# Shaping a Nanobody for an SIS Domain Protein

How do you grip a patch that is mostly greasy, yet interrupted by charges and exposed backbone? The target, an SIS domain-containing protein from Alteromonadaceae, presents leucines and a methionine on helices, beside loops carrying prolines, a phenylalanine and glutamates. A binder must cover the nonpolar surface while leaving each polar group a partner or access to water.

All structures and binding effects described here are computed; none comes from a measurement.

Target sequence: MQELIKQSFTESIHTKIAALDVLAPIIETAAMTMLNALLAEKKIICCGESFSHPISLILANALNYKLEHERPGLPAITLCPDPMLSSMLSDEDQATQQFAIQLRAIAQAGDVLVIISSHPNSPTALRTIEAALSKDMLVVALTGSDGGEIAGLLGPNDVEIRVPSDIPIRINEVHQLVTHSICDAIEKTLFPGM

Starting nanobody: QWQLVESGGGLVQAGGSLRLSCTASGFTVSDFLMGWYRQTAGNEREWVAFIWRGGSTHYADSVKGRFTISRDNAKNTVYLQMNSLKPEDTAVYYCAATAVAGGKPYNYWGQGTPVTVSS

The predicted pose of the binder on its target:
Amino acid sequence: MQELIKQSFTESIHTKIAALDVLAPIIETAAMTMLNALLAEKKIICCGESFSHPISLILANALNYKLEHERPGLPAITLCPDPMLSSMLSDEDQATQQFAIQLRAIAQAGDVLVIISSHPNSPTALRTIEAALSKDMLVVALTGSDGGEIAGLLGPNDVEIRVPSDIPIRINEVHQLVTHSICDAIEKTLFPGM
Amino acid sequence: QWQLVESGGGLVQAGGSLRLSCTASGFTVSDFLMGWYRQTAGNEREWVAFIWRGGSTHYADSVKGRFTISRDNAKNTVYLQMNSLKPEDTAVYYCAATAVAGGKPYNYWGQGTPVTVSS
């Protein structure tokens, strides 16, 4: 049993080492995209399915409240599953539109979608990104593997943070580190006196 | 040669008022996130108030209802009106400006202006 646990640690470490030099400048670009939006008083809309949903919640809460030091709350929300809307959409064979519908209702031009997906071909993620682009949002996508169909939707001003792994749990571990790194950069840049 | 110059600090009795001024040169205050911080001896700097580019304001809970941040674009100046001052408000007050331009962040700080509130 200890050897299996040590192997999990080793895999996580190797994934982070593999990501470090490749992702660092891309993570900076994502942080700058979000900083520009926040300075223009736009909001960050966070989204993730399944095991990526808690990571999207952590991102929004770190922005709303704080990562480490007291500072003004920053405008962020998470798109959460709605059982009533899901039921209505399932009746019309449109379950993949759940987040897209919410996004179209609340998004403004210049808002940033941060979408976290360890499964880059998710139909729900694709519909959400399409909705964001139709609202003139910028997209920051935390992905993995080969980026899948998500990579194909993104324009030149959007950012893809693609973790170099095919293992969803290893991808999500890096996504958590990425979200903390972005929040830390934003917080220290906007409020450097802290 | 971008500069922030604070003024208006001094000694005041508890319950009194002061108005701090922060005048910018080399940039336009309405293009920046402008804010006030304060620092007491031996402690970390804490935020006090911010005014965003579009005019939205935020206040720390400890000063909410007593302090008001405002901006006069014609004078390129940000103010902190401090009312109902308490001894706990004794600190050095710093003005700060933040923007992003050309894909890079810019931060500017004033020299600080001391405020002492006596009981």

Numbering runs sequentially along each chain, not by an antibody scheme. Each variant makes one edit to the baseline, the best nanobody so far, in one of its binding loops, CDR1 to CDR3.

## Leu33→Trp

In the model, does Leu33→Trp in CDR1 tighten or loosen the complex? It loosens it greatly, so the starting design remains the baseline.

The leucine rests against target Leu39, a natural pairing of nonpolar side chains. With tryptophan, the nanobody has no reliable predicted placement. The double ring may be too large for this space, though no trustworthy contacts are available to confirm that.

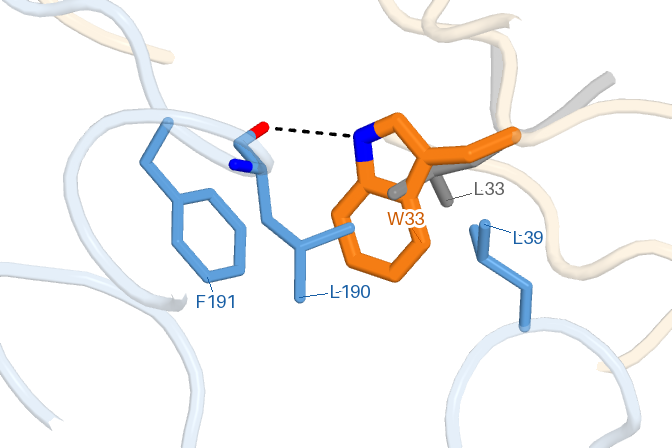
Leu33→Trp, with the old side chain in gray, the new one in orange, and target Leu39, Leu190 and Phe191 in blue. Each close-up shows one of several predicted models, with close polar atoms joined by dashes; the text goes by what most predictions agree on, which may be fewer bonds.

## Trp52→His

Is Trp52→His in CDR2 likely to hurt the interaction? Yes, it is predicted to hurt badly, and tryptophan stays.

The tryptophan spreads over target Leu39, Glu41 and Leu74, whereas the histidine variant cannot be positioned with confidence. A smaller, more polar ring is probably a poor cover for those leucines.

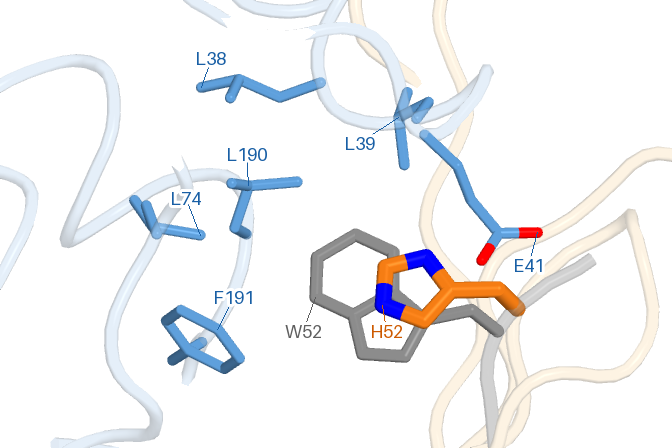
Trp52→His among target Leu38, Leu39, Glu41, Leu74 and Phe191.

## Gly55→Asn

Is Gly55→Asn in CDR2 neutral as far as binding goes? Yes, the prediction is about the same, and the baseline keeps glycine.

Both residues only graze target Glu41. The added amide finds no steady partner, which suggests that it sits at the rim of the interface.

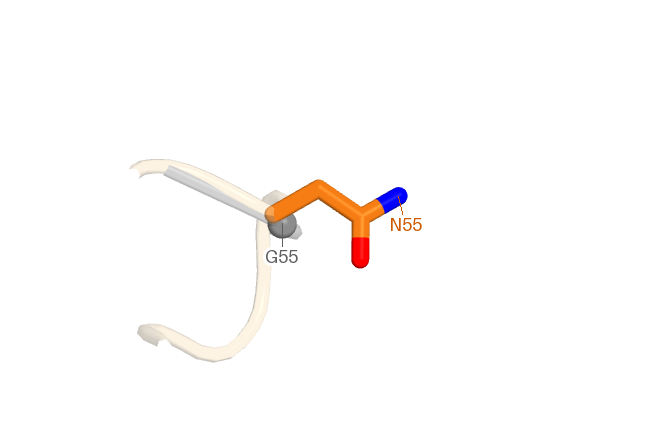
Gly55→Asn, with no target residue near enough to be drawn.

## His58→Asn

Is His58→Asn in CDR2 a good idea or a bad one for binding? A good one: predicted affinity rises, and the edit joins the baseline.

Histidine and asparagine both lie against target Pro72, so the contacts do not explain the gain. One possibility is that a compact amide fits beside the proline more easily than a ring does.

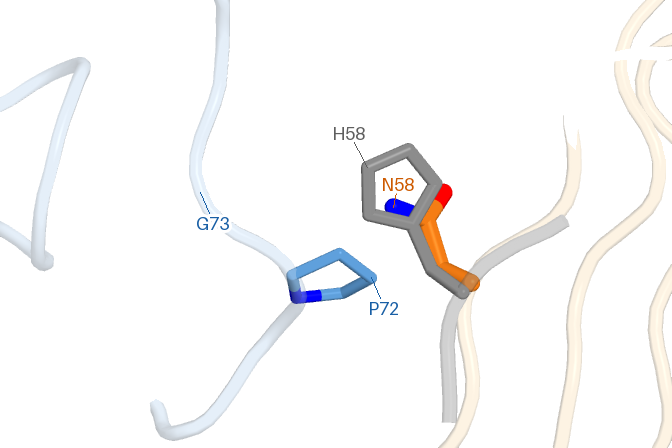
His58→Asn beside target Pro72 and Gly73.

## Pro105→Thr

Does Pro105→Thr in CDR3 tighten or loosen the modelled complex? It tightens it, and Thr105 is carried forward with Asn58.

Threonine touches target Met32 and Thr189, just as proline does. The differences lie elsewhere: binder Leu33 now reaches target Leu190, and binder Asn107 recovers a hydrogen bond to the backbone of target Thr189, also seen in the starting design. Proline restricts its own backbone, so replacing it may let the loop settle more comfortably.

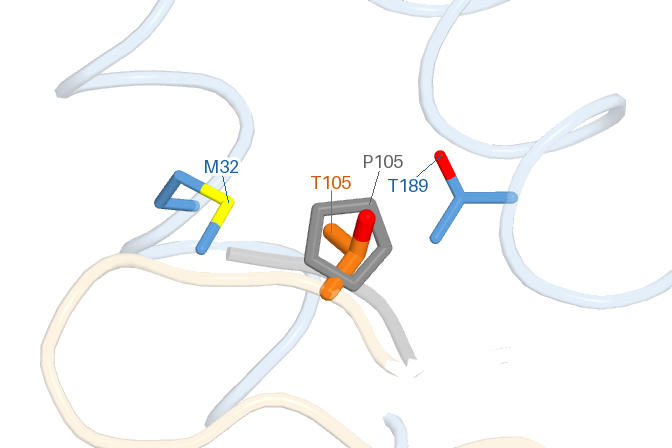
Pro105→Thr next to target Met32 and Thr189.

## Asn58→Tyr

Would you expect Asn58→Tyr in CDR2 to hurt the interaction? Yes, the predicted loss is large, so asparagine remains.

Tyrosine still meets target Pro72, and binder Arg53 gains a hydrogen bond to the backbone of target Leu39. However, binder Trp52 loses target Phe191, and binder Thr98 loses target Leu190. Since asparagine outperforms both histidine and tyrosine, a ring here plausibly disturbs the surrounding fit.

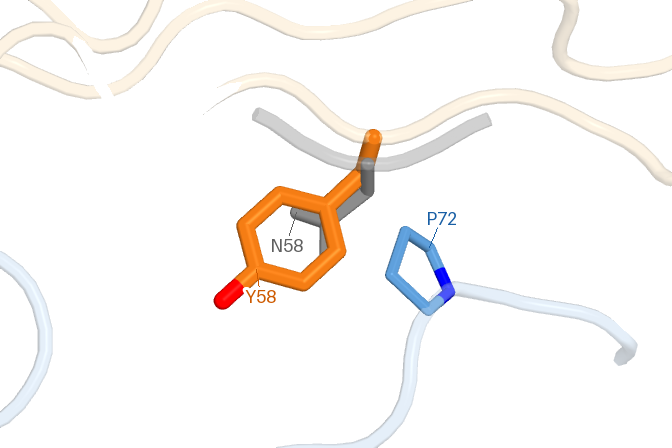
Asn58→Tyr beside target Pro72.

## Trp52→Tyr

Is Trp52→Tyr, an exchange of aromatics in CDR2, a neutral edit? No, it is highly detrimental in the model and is dropped.

In this baseline, tryptophan spans target Leu39, Glu41, Leu74 and Phe191. Tyrosine retains only Glu41, and a new hydrogen bond from binder Arg53 to the backbone of target Leu39 does not compensate. Together with the histidine result, this suggests that the breadth of the indole ring matters more than aromatic character alone.

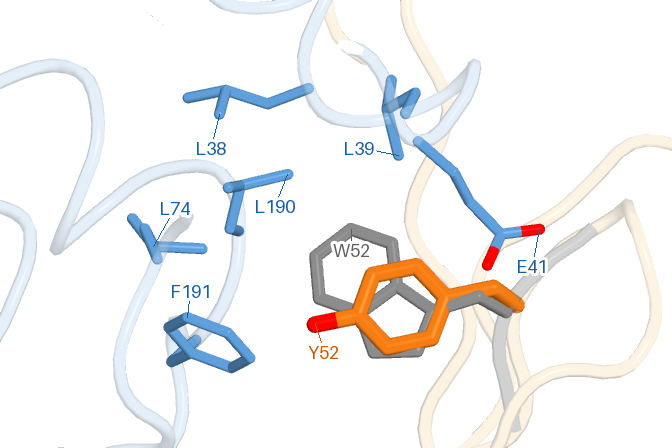
Trp52→Tyr among target Leu39, Glu41, Leu74 and Phe191.

## Leu33→Ile

What about Leu33→Ile in CDR1: good idea or bad? Bad; predicted binding drops sharply, and leucine stays.

Leucine touches target Leu39 and Leu190, but isoleucine reaches only Leu39. Binder Tyr37 and Trp52 both lose target Phe191, and Trp52 also loses target Glu41, although binder Arg53 gains its bond to the target backbone. Isoleucine is the same size as leucine but branches nearer the main chain. With tryptophan also disfavored, this position appears to need a particular shape.

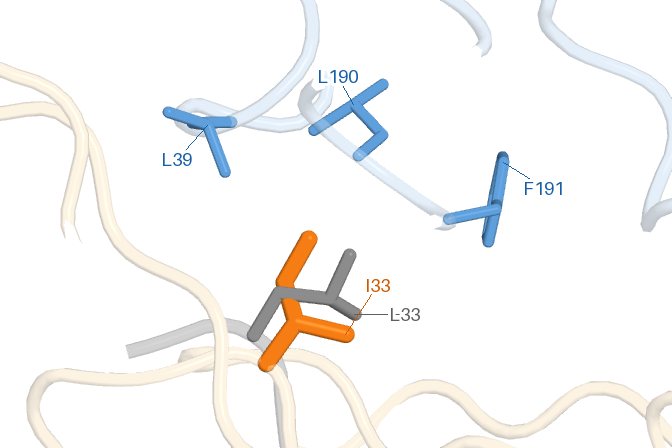
Leu33→Ile near target Leu39, Leu190 and Phe191.

## Val100→Trp

In the model, does Val100→Trp in CDR3 make the complex tighter or looser? Much looser, so the baseline keeps valine.

Valine nestles against target Met32, Leu35 and Leu39, a nonpolar stripe along a helix. Tryptophan keeps Met32 and hydrogen-bonds to target Asn36, but gives up the leucines. Binder Thr105 also loses target Met32, and binder Asn107 loses its bond to the target backbone. The large ring probably cannot sit where valine does and displaces its neighbors in the loop.

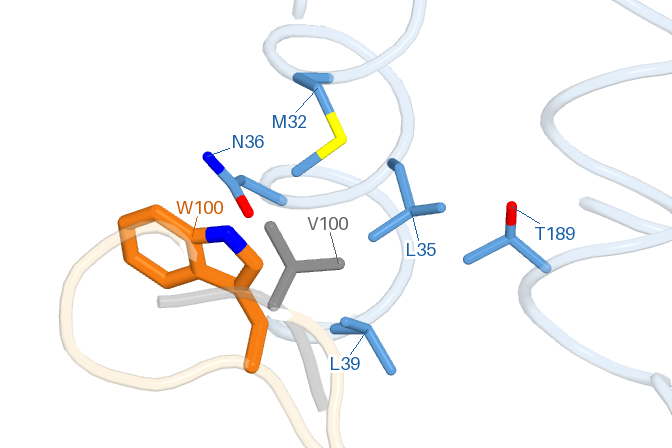
Val100→Trp with target Met32, Leu35, Asn36, Leu39 and Thr189.

## Phe50→Trp

Is Phe50→Trp in CDR2 likely to harm the interaction? Yes, the model predicts severe harm, and the edit is set aside.

Phenylalanine lies against target Pro72 and Phe191. Tryptophan adds target Leu74 and Leu190, while binder Tyr37 and Arg53 gain hydrogen bonds to the target backbone. Yet binder Leu33 loses target Leu190, and the binder's framework residues Tyr37 and Arg45 lose target Gly193. The bigger ring seems to win its contacts at its neighbors' expense.

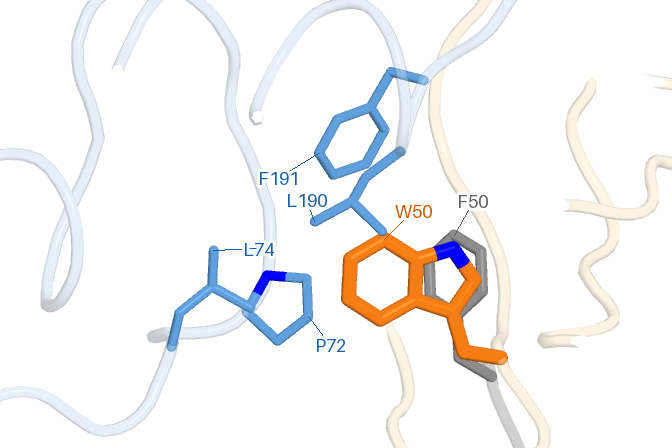
Phe50→Trp among target Pro72, Leu74, Leu190 and Phe191.

## Thr98→His

Is Thr98→His in CDR3 neutral for binding? No, it is predicted to be strongly detrimental, and threonine is retained.

Threonine sits against target Leu190. Histidine meets target Leu39 instead, and the whole nanobody shifts. Binder Leu33 loses target Leu190, while binder Tyr37 trades target Phe191 and Gly193 for Pro192 and a hydrogen bond to the Leu190 backbone. Such rearrangement suggests that there is too little room for a ring.

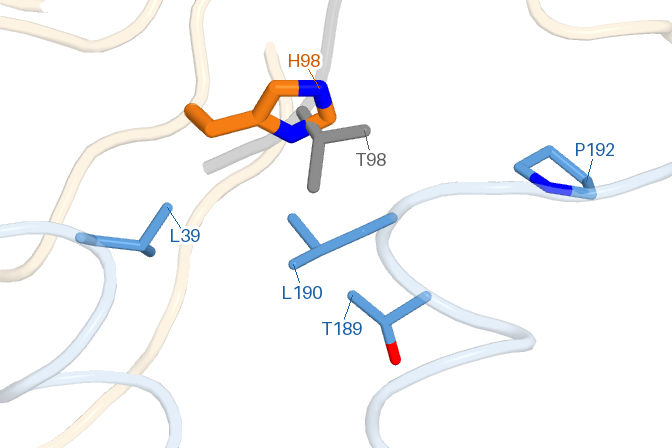
Thr98→His with target Leu39, Thr189, Leu190 and Pro192.

## Thr98→Glu

Is Thr98→Glu, at the same position, a good or bad idea? A bad one; computed binding falls steeply, and the baseline stands.

Where threonine contacts target Leu190, glutamate leaves the nanobody without a dependable placement. Like histidine, it is larger than threonine, and burying its charge beside a leucine would probably add to the cost.

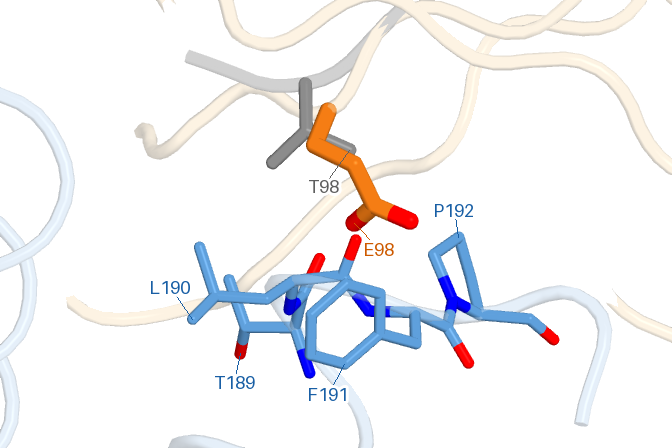
Thr98→Glu laid onto the baseline's pose, near target Thr189, Leu190, Phe191 and Pro192.

## Phe50→Ile

Does Phe50→Ile in CDR2 tighten or loosen the predicted complex? It loosens it, though less than tryptophan does, and phenylalanine stays.

Isoleucine preserves the contacts with target Pro72 and Phe191. Binder Tyr37 loses target Gly193, while binder Arg53 again bonds to the backbone of target Leu39. With both a larger and a smaller replacement disfavored, a single flat ring appears to suit this space best.

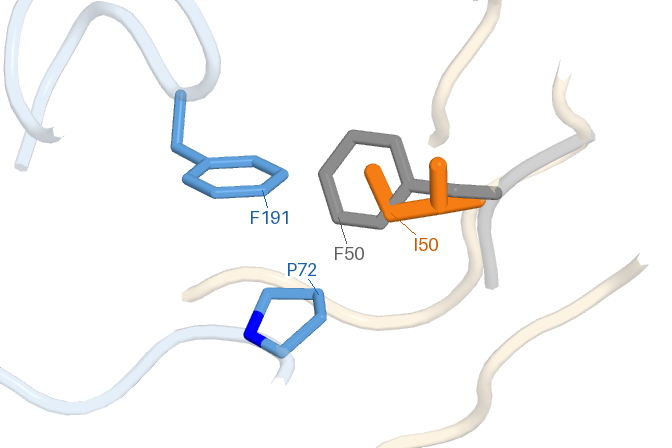
Phe50→Ile beside target Pro72 and Phe191.

## Asn107→Asp

Should we expect Asn107→Asp in CDR3 to hurt the interaction? Yes, the predicted damage is large, so the edit is discarded.

Asparagine touches target Pro192 and hydrogen-bonds to the backbone of target Thr189. The aspartate variant yields no convincing arrangement of the complex. Its shape is similar, but it replaces a hydrogen-bond donor with a negative charge that may be repelled by backbone carbonyl oxygens.

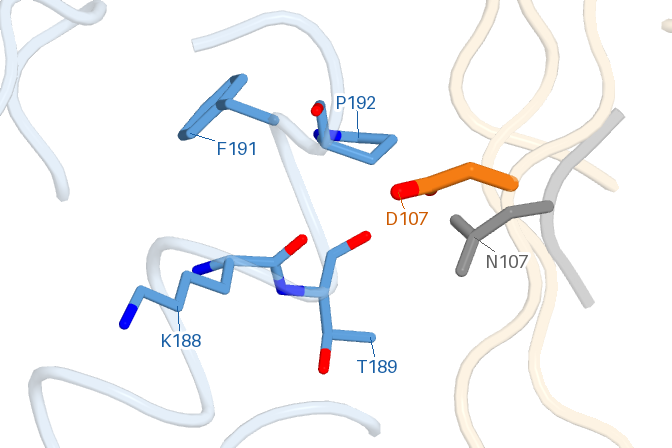
Asn107→Asp laid onto the baseline's pose, near target Lys188, Thr189, Phe191 and Pro192.

## Asn107→Ser

Is Asn107→Ser a neutral edit? Yes, modelled binding is roughly unchanged, and the baseline keeps asparagine.

Serine lacks the bond to target Thr189 and only brushes target Pro192. That bond therefore looks dispensable, which points to charge as the likelier trouble with aspartate.

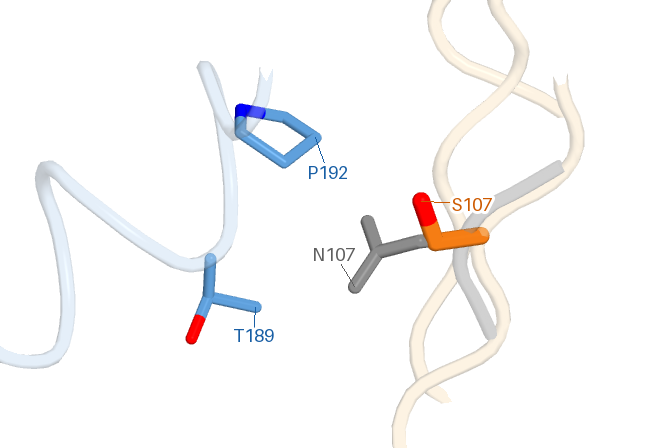
Asn107→Ser beside target Thr189 and Pro192.

## Arg53→Pro

And Arg53→Pro in CDR2: good idea or bad for binding? Good; predicted affinity rises, and this variant becomes the baseline.

Arginine leans on target Leu39, whereas proline only skims target Leu39 and Glu41. Binder Leu33 also loses target Leu39, and binder Asn107 loses its bond to target Thr189. These losses do not account for the improvement. Proline may instead stiffen the loop in a shape suited to binding.

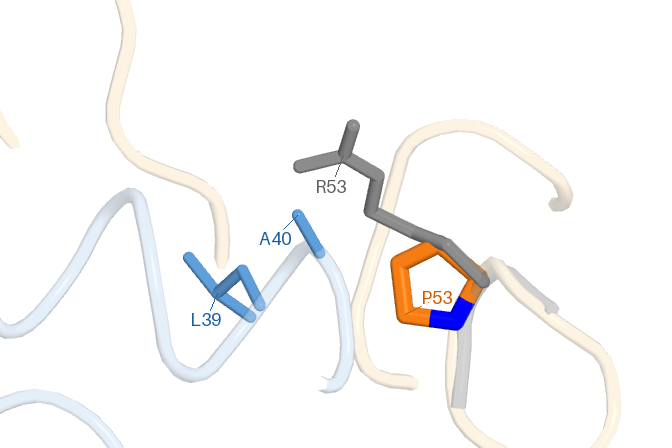
Arg53→Pro near target Leu39 and Ala40.

## Ala101→Met

In the model, does Ala101→Met in CDR3 tighten or loosen the complex? Neither; it is about the same, and alanine stays.

Neither side chain makes lasting contact with the target, so methionine's extra nonpolar surface presumably has nothing to cover.

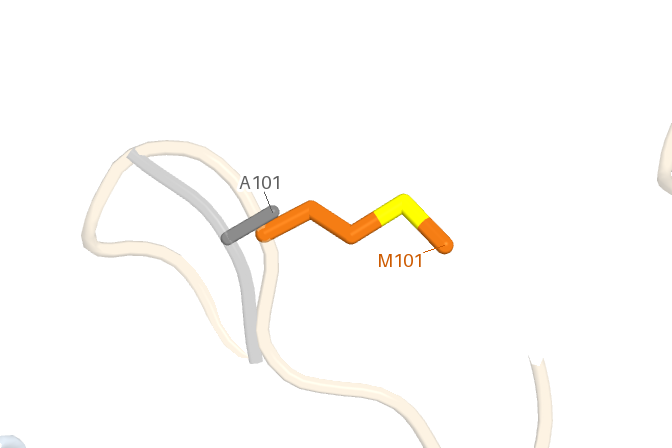
Ala101→Met, with no target residue close enough to be shown.

## The resulting design

The best design carries Arg53→Pro, His58→Asn and Pro105→Thr. It is predicted to bind far better than the starting nanobody, and its interface is modelled with confidence.

Final nanobody: QWQLVESGGGLVQAGGSLRLSCTASGFTVSDFLMGWYRQTAGNEREWVAFIWPGGSTNYADSVKGRFTISRDNAKNTVYLQMNSLKPEDTAVYYCAATAVAGGKTYNYWGQGTPVTVSS

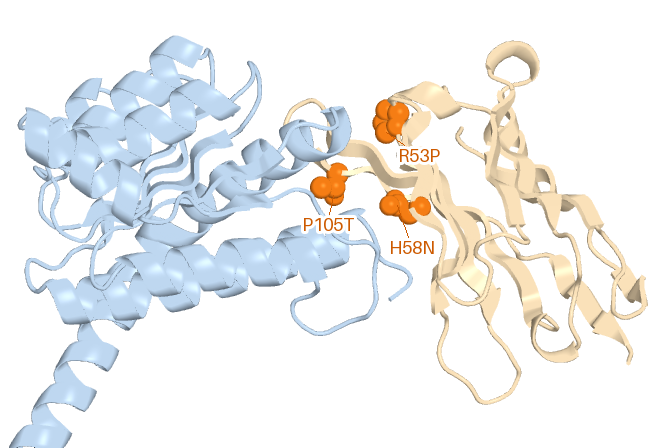
The whole final complex, with the target in pale blue, the binder in pale orange and the side chains that differ from the start as orange spheres.

## What this target wants from a binder

The predictions favor a closely fitted nonpolar core. On the binder, that means a broad Trp52 over target Leu38, Leu39, Leu74 and Phe191, a flat Phe50 against target Pro72 and Phe191, and Leu33 against target Leu190 and Phe191. Compact residues suit CDR3, with Val100 on the target helix bearing Met32, and Thr98 and Thr105 beside target Thr189.

Around this core, binder Ser56 and the backbones of Gly54 and Gly55 hydrogen-bond to target Glu41. The binder's framework residues Tyr37, Arg45, Trp47 and Trp109 together cover target Phe191 through Met194, though no variant tests them. The model also prefers proline at binder position 53 and a small amide at 58, and it tolerates Asn55, Met101 and Ser107.

The predictions argue against extra bulk at binder positions 33, 50, 58, 98 and 100, isoleucine at 33 or 50, a smaller ring at 52, and negative charge at 98 or 107. They favor preserving the fit of the core over adding a hydrogen bond or a contact that disturbs it.